Q: What surface of the target does the binder cover?

A: The target is an anti-sigma factor from Gordonia, possibly a single domain of it. The binder, an 86-residue helical miniprotein, lies across two of its helices and an adjoining loop. One helix is rich in acidic side chains, and the other presents aromatic and aliphatic ones. All structures here are modeled, so every effect on binding is a prediction, not a measurement.

Q: These are the sequences.

Target: MDSDVVELSVEAVSGRIAVVRNLVEAVLLAEDFGLDTIADVKIGVDEACTQLVAAAPPRARLRLHLTTGAEYARVTVCCDIDGDDLDQTGFGWYVITSVADDADIAYLDGTHGREARITMTAHRD

Starting binder: HEEEEEEEEEIEEQALEFAKDALRQILESAKKKISPRELLRQLYEIYRAVEEILEENGAEDEEIKKEVDEIFNNLMEILEEMLKQQ

Folding the sequences together gives this model.
Amino acid sequence: MDSDVVELSVEAVSGRIAVVRNLVEAVLLAEDFGLDTIADVKIGVDEACTQLVAAAPPRARLRLHLTTGAEYARVTVCCDIDGDDLDQTGFGWYVITSVADDADIAYLDGTHGREARITMTAHRD
Amino acid sequence: HEEEEEEEEEIEEQALEFAKDALRQILESAKKKISPRELLRQLYEIYRAVEEILEENGAEDEEIKKEVDEIFNNLMEILEEMLKQQ
Repeated sequence: MDSDVVELSVEAVSGRIAVVRNLVEAVLLAEDFGLDTIADVKIGVDEACTQLVAAAPPRARLRLHLTTGAEYARVTVCCDIDGDDLDQTGFGWYVITSVADDADIAYLDGTHGREARITMTAHRD
Repeated sequence: HEEEEEEEEEIEEQALEFAKDALRQILESAKKKISPRELLRQLYEIYRAVEEILEENGAEDEEIKKEVDEIFNNLMEILEEMLKQQ
């Protein structure tokens, strides 16, 4: 089974997080992922987007990159951020690492500072 | 200003009371067997609701956010321990 890739870019504001979450859900349903896995990924995506939006400068874009394959899905959300690293000691990060098989944050040089990228994987059940 | 601090404390108290009531309902449901993952999902929904209440009412300073995170981290540890005993 070849991997499929879905990408989305929206304004990094709280009102757009549901669009990202709903697209991820729709893609995973279409790819026949189990309902428990879909529920977990939705929670991880909600929280990852929430953290990125909270750290985003004005006019930043929240971007999704979703890859699905035979064994698992990989979800990356990213956004330019202002200031310090995202908080990995809070309840939100605990939730992300609990619902995903693996979760990671990376920082890259961005247009107006740094870009944070949160990647999660979830296996097919 | 003393008035702003008092308003933020009242908003935080209201949000935490909401969380307390919601948690009590979860614990009553846990008298029936509930999976650790479903419990996590329910607790996360409560956490998001608390954060939204604080955001909508302007009670977002770093001290309040840290306090809420600590409370929820502790709640999850307690709930995980309770579920191991089932």

Each mutant is built on the working design, the best binder so far, and compared with it. What does p.Leu43His/p.Phe72Trp/p.Met76Ser/p.Glu80Arg do?

A: It is predicted to impair binding severely, and no reliable complex emerges. In the starting binder, Leu43, Phe72 and Met76 gather around target Phe91, while Met76 and Glu80 meet target Tyr94. Changing both size and polarity in this largely nonpolar cluster probably spoils its fit, though no single substitution can be blamed.

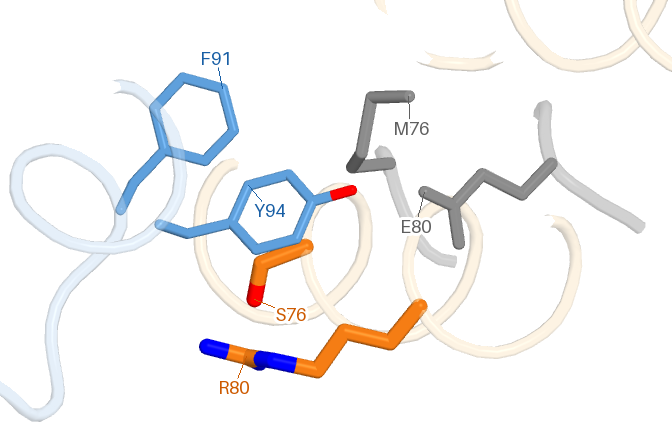
Binder substitutions p.Met76Ser/p.Glu80Arg near target Phe91 and Tyr94, with old side chains gray, new ones orange and target residues blue. Each close-up shows one of several predicted models, with close polar atoms joined by dashes; the description keeps to bonds found in a majority of the models.

Q: What about p.Arg41His/p.Asn73Leu?

A: This mutant comes out ahead in the prediction and becomes the working design. On helix 2, Arg41 formed salt bridges with target Asp36 and Asp40. His41 gives these up but hydrogen-bonds to Asp40 and still rests against target Ala39 and Ile43. Binder Arg37 now pairs with Asp36 as well, and binder Arg48 with target Glu47.

On helix 3, Asn73 donated a hydrogen bond to the backbone of target Thr89. Leu73 instead lies against target Gly90, Phe91 and Tyr94, a plausible home for a nonpolar side chain. Either substitution could account for the gain.

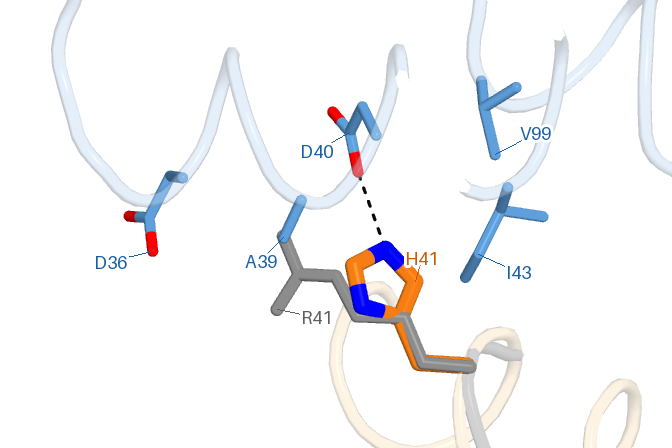
Binder p.Arg41His with target Asp36, Ala39, Asp40 and Ile43.

Q: How does p.Tyr44Arg/p.Phe72Val fare?

A: It is predicted to destabilize the complex greatly, leaving the binder's placement uncertain. Binder Tyr44 lies against target Ile43, Glu47 and Val95 and hydrogen-bonds to Asp46 and Glu47. Arginine might suit those acids, but it lacks the ring, and valine at 72 probably falls short of target Phe91.

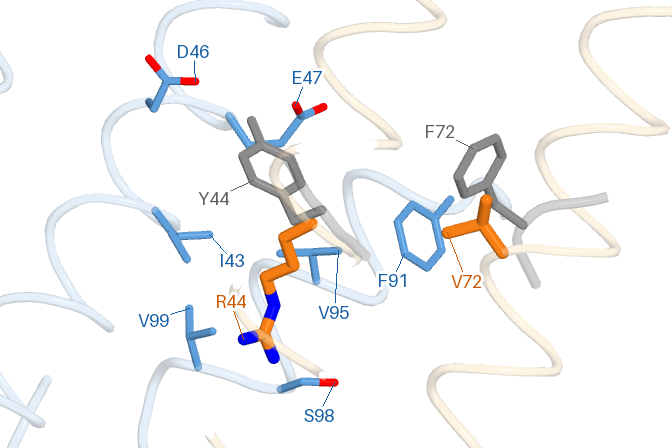
Binder p.Tyr44Arg/p.Phe72Val, overlaid on the earlier pose, near target Ile43, Glu47, Phe91 and Val95.

Q: And p.Glu4Thr/p.Ala30Ser/p.Glu67Ile/p.Met76His?

A: The set is predicted to strengthen binding, and all four substitutions are carried forward. Only position 76 touches the target. Met76 lay against target Phe91 and Tyr94, whereas His76 both touches and hydrogen-bonds to Tyr94, and binder Glu80 loses its own bond to that residue. A polar ring seems a good partner for tyrosine, but the other substitutions may contribute through the binder's fold.

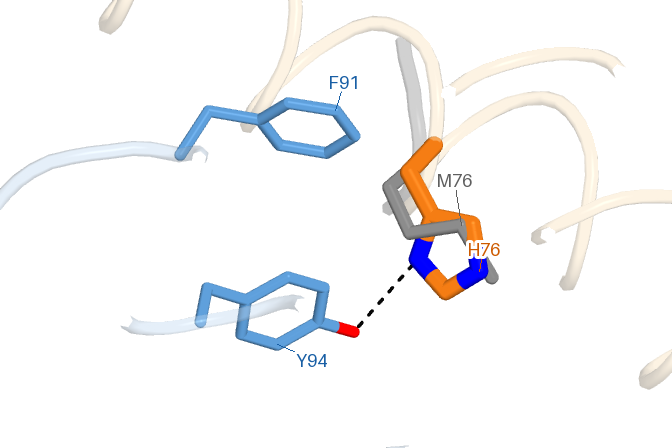
Binder p.Met76His beside target Phe91 and Tyr94.

Q: What happens with p.Tyr47Trp/p.Arg48Trp/p.Asp69Leu/p.Phe72Tyr?

A: The mutant falls far behind in the prediction, with no dependable binding arrangement. Binder Tyr47 and Phe72 both touch target Phe91, so larger side chains may crowd it. Trp48 cannot keep the salt bridge to target Glu47. Removing binder Asp69 should ease repulsion from target Asp87, but any such benefit does not rescue the set.

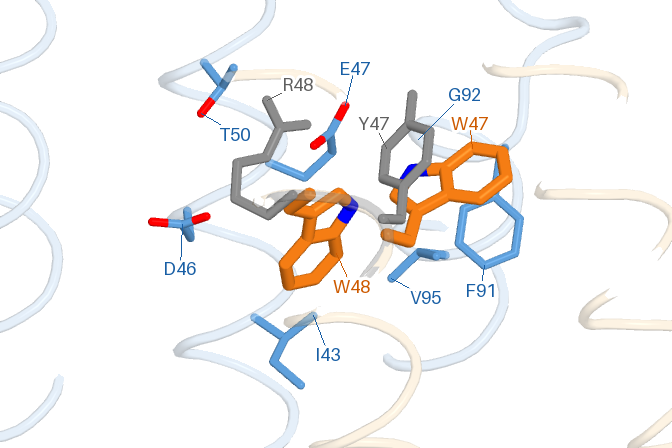
Binder p.Tyr47Trp/p.Arg48Trp, overlaid on the earlier pose, near target Glu47, Thr50 and Phe91.

Q: What is the result for p.Arg37Gly/p.Leu43Arg/p.Tyr44Ile?

A: Binding is predicted to weaken sharply, and the model cannot place the binder with confidence. Glycine removes the salt bridges from binder Arg37 to target Asp36 and Asp40, and tends to loosen a helix. Arg43 brings a charge toward target Phe91, while Ile44 lacks the hydroxyl that bonded to the target's acids. Any of these could be costly.

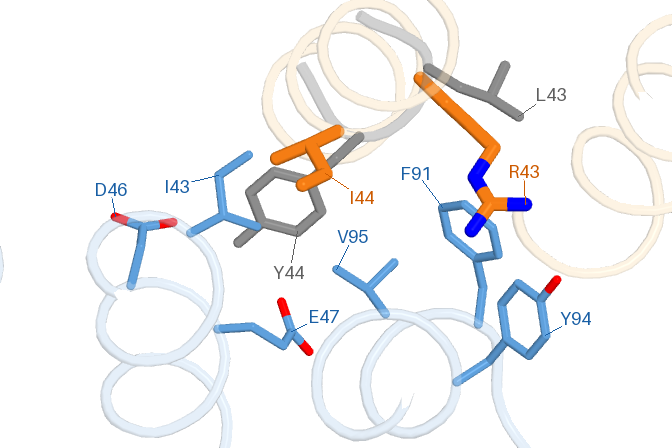
Binder p.Leu43Arg/p.Tyr44Ile, overlaid on the earlier pose, near target Asp46, Glu47, Phe91 and Val95.

Q: Does p.Glu55Gly/p.Leu73Ile make a difference?

A: Predicted binding is essentially unchanged, so the working design stays. Binder Glu55 only grazed target Ser14, and Ile73 meets target Phe91 and Tyr94 as leucine did. Added contacts, from binder Arg37 to target Asp40 and binder Asp69 to Phe91, bring no clear gain. Position 73 appears to accept either branched nonpolar side chain.

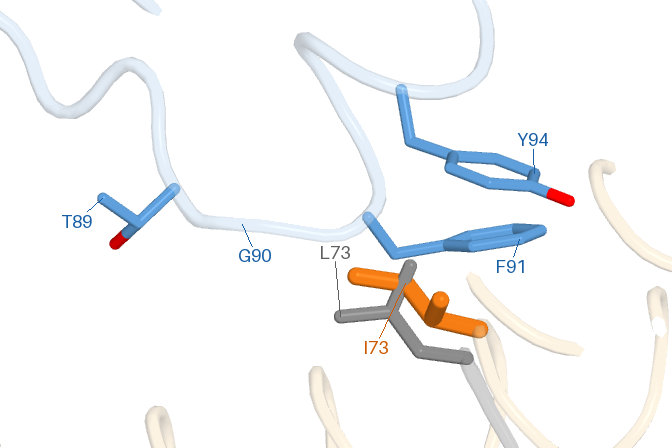
Binder p.Leu73Ile beside target Gly90, Phe91 and Tyr94.

Q: What about p.Ser29Ala/p.Asn57Lys/p.Glu62Lys?

A: It comes out level in the prediction and is not kept. These positions, one on each binder helix, make no lasting contact with the target before or after. The added positive charge presumably sits too far from the target's acidic patch to help.

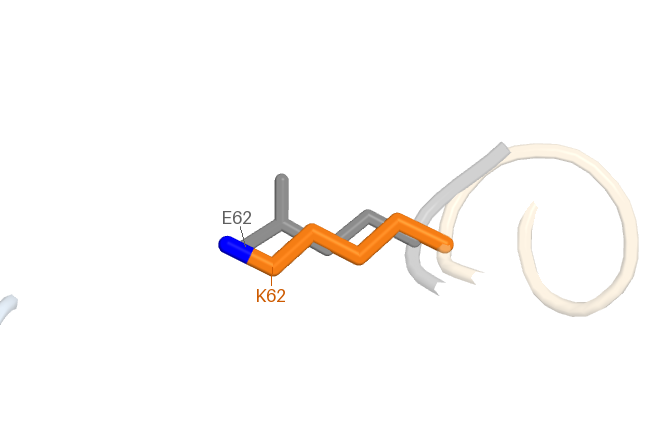
Binder p.Glu62Lys, with no target residue close enough to draw.

Q: How does p.Leu40Ile/p.His41Met compare?

A: This mutant is predicted to bind far more weakly, and its position on the target is unresolved. Binder Leu40 brushes target Phe91, Tyr94, Val95, Ser98 and Val99. Isoleucine branches closer to the backbone and may fit that surface poorly. Methionine, meanwhile, cannot replace the hydrogen bond from His41 to target Asp40.

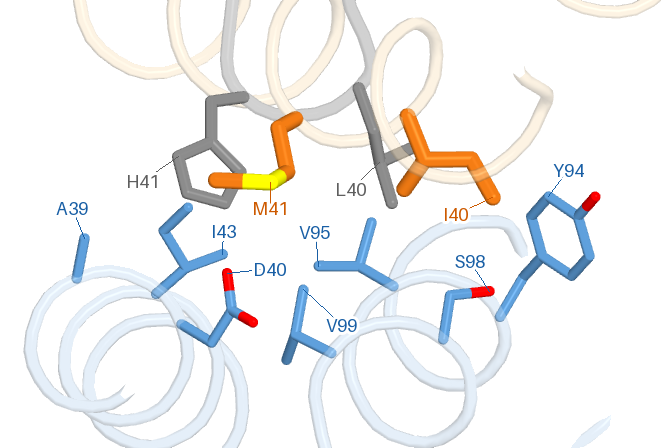
Binder p.Leu40Ile/p.His41Met near target Asp40, Ile43, Val95 and Val99.

Q: And p.Tyr44Phe/p.Tyr47Gln/p.Phe72Met?

A: A large loss of binding is predicted, with no trustworthy model of the complex. Phe44 keeps the ring but lacks the hydroxyl for bonding to target Asp46 and Glu47. Gln47 and Met72 replace the binder rings beside target Phe91 with flexible chains. The hydroxyl's importance cannot be separated from theirs.

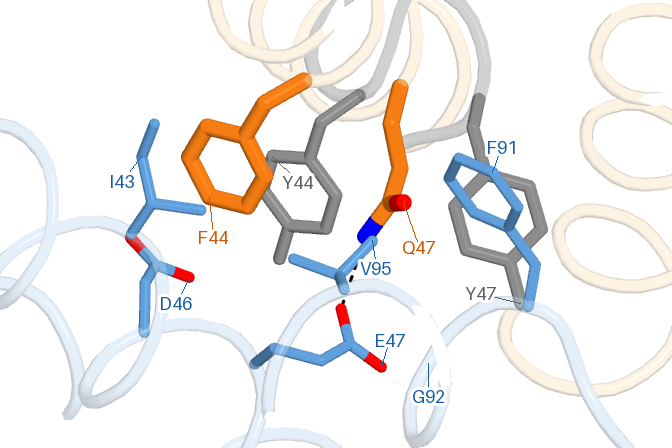
Binder p.Tyr44Phe/p.Tyr47Gln near target Asp46, Glu47, Phe91 and Val95.

Q: What does p.Tyr44Trp/p.Arg48Ser/p.Glu55Asn do?

A: It is predicted to destabilize the complex heavily, and the binder finds no convincing position. Tryptophan is bulkier than Tyr44 and places its hydrogen-bond donor differently, while Ser48 loses the charge that paired with target Glu47. Since position 55 tolerated glycine in an earlier mutant, the other two substitutions are the likelier causes.

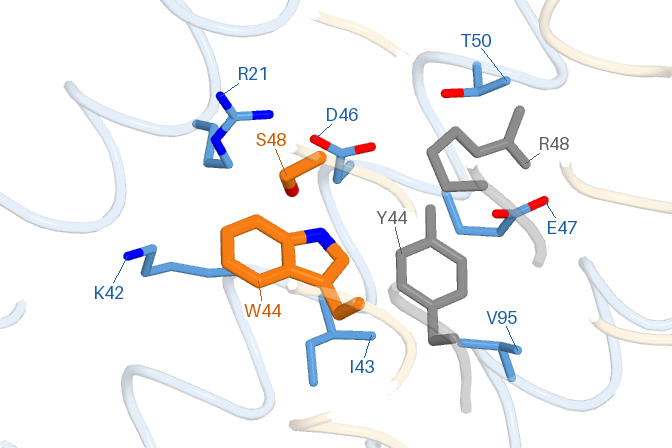
Binder p.Tyr44Trp/p.Arg48Ser near target Ile43, Asp46, Glu47 and Thr50.

Q: How does p.Ala15Ile/p.Lys31Gly/p.Glu80Leu turn out?

A: It is predicted to improve binding, and this mutant becomes the working design. None of these positions holds a steady contact with the target before or after, although binder Asp69 gains a hydrogen bond to the backbone of target Phe91. The contacts do not otherwise explain the gain. Ile15 and Leu80 might firm up the helical bundle, and Gly31 might ease its loop.

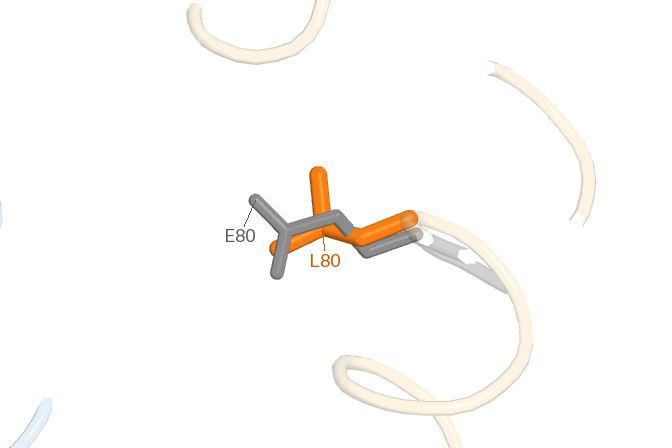
Binder p.Glu80Leu, with no target residue in drawing range.

Q: What about p.Ala22Glu/p.Ile78Thr?

A: The prediction shows no appreciable change in binding, and the pair is not adopted. Both binder positions, on helices 1 and 3, stay clear of the target. A salt bridge appears between binder Lys65 and target Asp87, so an extra ion pair need not bring a predicted gain.

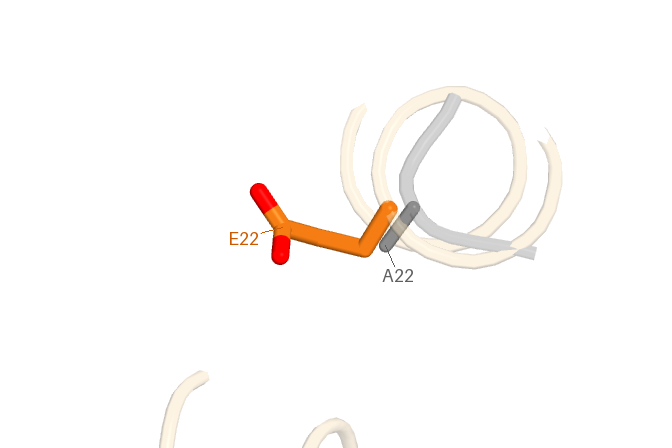
Binder p.Ala22Glu, with no target residue near enough to show.

Q: What happens with p.Arg37Met/p.Leu40Ala/p.Leu43Ala/p.His76Tyr?

A: The mutant comes out far behind in the prediction, though it still docks. Met37 trades the salt bridges to target Asp36 and Asp40 for contact with target Val99. Ala40 only skims target Val95 and Val99, and Ala43 still touches target Phe91 with a much smaller side chain. Tyr76 meets Phe91 and Tyr94 but loses the hydrogen bond to Tyr94, which binder Glu77 takes up. Lost charge pairing and thinner nonpolar packing probably outweigh the new contacts.

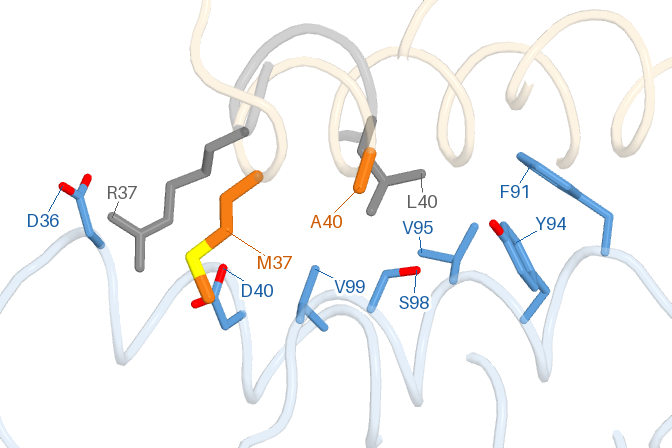
Binder p.Arg37Met/p.Leu40Ala near target Asp36, Asp40, Val95 and Val99.

Q: And p.Leu40Val/p.Tyr44Gln/p.Tyr47Phe/p.Phe72Val?

A: These substitutions are predicted to impair binding drastically, and no reliable docking remains. Each makes a binder side chain smaller. Val40 has less reach toward target Val95 and Val99, Gln44 has no ring to lay against target Ile43, and Val72 offers less surface to target Phe91. Phe47 drops only a hydroxyl, but its own effect is hidden among the rest.

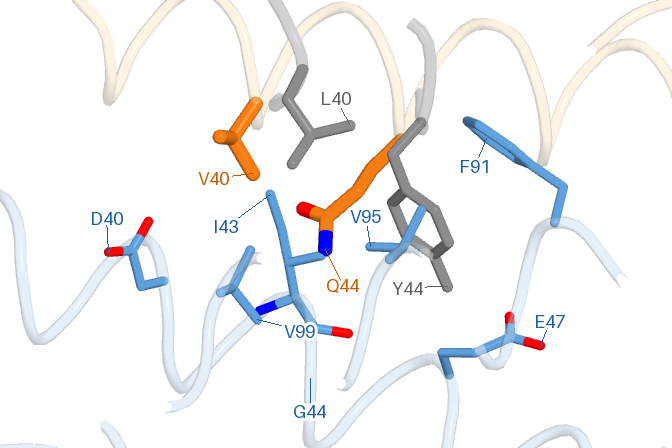
Binder p.Leu40Val/p.Tyr44Gln, overlaid on the earlier pose, near target Ile43, Glu47, Val95 and Val99.

Q: What is predicted for p.Leu40Gln/p.Asp69Asn?

A: Much weaker binding is predicted, without a well-defined complex. Asn69 should relieve the repulsion from target Asp87 and could in principle still bond to the backbone of target Phe91. Suspicion therefore falls more on Gln40, which puts a polar amide against a mostly nonpolar surface, although neither substitution appears alone.

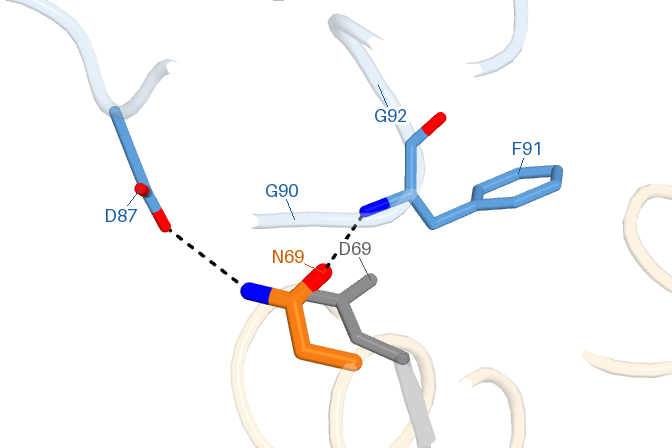
Binder p.Asp69Asn near target Asp87, Gly90 and Phe91.

Q: How does p.His41Lys/p.Tyr47Phe/p.His76Tyr fare?

A: It is predicted to weaken binding greatly, leaving the docking uncertain. Lysine could pair with target Asp40, but may not reproduce the fit of the His41 ring against target Ala39 and Ile43. Phe47 and Tyr76 alter the binder's surface facing target Phe91 and Tyr94. Each also occurs in another badly trailing mutant, so the cause remains open.

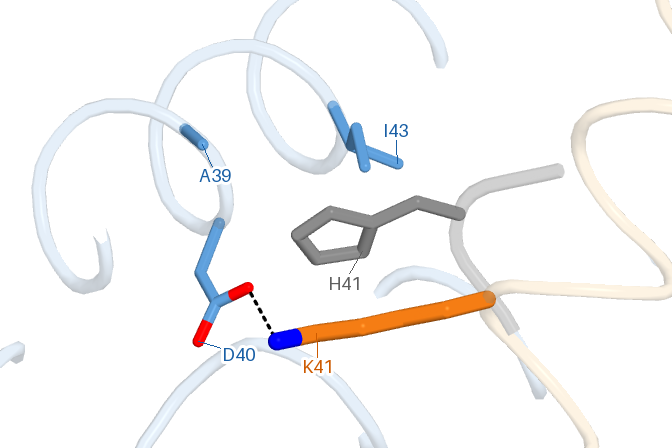
Binder p.His41Lys beside target Ala39, Asp40 and Ile43.

Q: Does p.Glu6Pro/p.Glu77Ala change anything?

A: This mutant is predicted to bind about as tightly as the working design, which is retained. Neither binder position has a persistent target contact before or after. Proline usually disrupts helices, but is probably tolerated this near the start of helix 1.

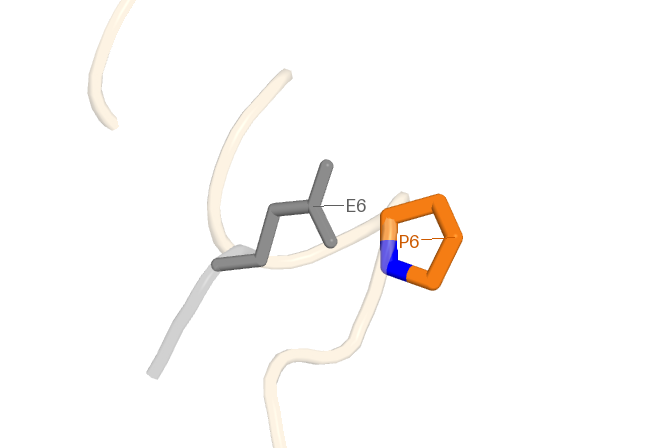
Binder p.Glu6Pro, with the old binder overlaid on the new pose and no target residue close enough to draw.

Q: Which design is best overall?

A: It is the working design carrying p.Glu4Thr/p.Ala15Ile/p.Ala30Ser/p.Lys31Gly/p.Arg41His/p.Glu67Ile/p.Asn73Leu/p.Met76His/p.Glu80Leu. It comes out far ahead of the starting binder in the prediction, with a confidently modeled interface.

Final binder: HEETEEEEEEIEEQILEFAKDALRQILESSGKKISPRELLHQLYEIYRAVEEILEENGAEDEEIKKIVDEIFLNLHEILLEMLKQQ

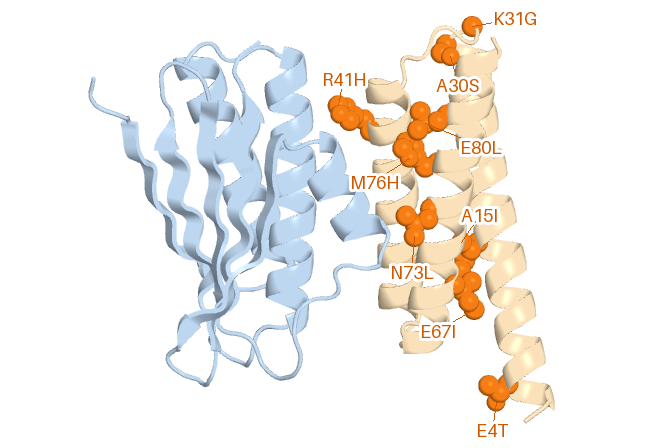
The whole final complex, with the target pale blue, the binder pale orange and side chains that differ from the start as orange spheres.

Q: What does this target want from a binder?

A: The predictions favor polar partners for its acidic helix and close nonpolar packing around its exposed rings. Binder helix 2 supplies Arg37 for target Asp36 and Asp40, His41 for target Asp40 and Ile43, and Arg48 for target Glu47. Binder Tyr44 does both jobs, laying its ring against target Ile43 and Val95 while bonding to Asp46 and Glu47.

Around target Phe91, the predictions favor binder Leu43, Tyr47 and Phe72, with Leu40 nearby and leucine or isoleucine at 73. Binder His76 gives target Tyr94 both a ring contact and a hydrogen bond. Binder Asp69 bonds to the backbone of Phe91 despite its acidic neighbor, target Asp87.

They argue against resizing those nonpolar side chains, putting polar groups in their place, or stripping the binder's arginines. Every mutant altering binder position 40, 43, 44, 47 or 72 falls far behind, even with conservative replacements, though always with several substitutions at once. Positions away from the interface are more forgiving, and changing them sometimes improves predicted binding.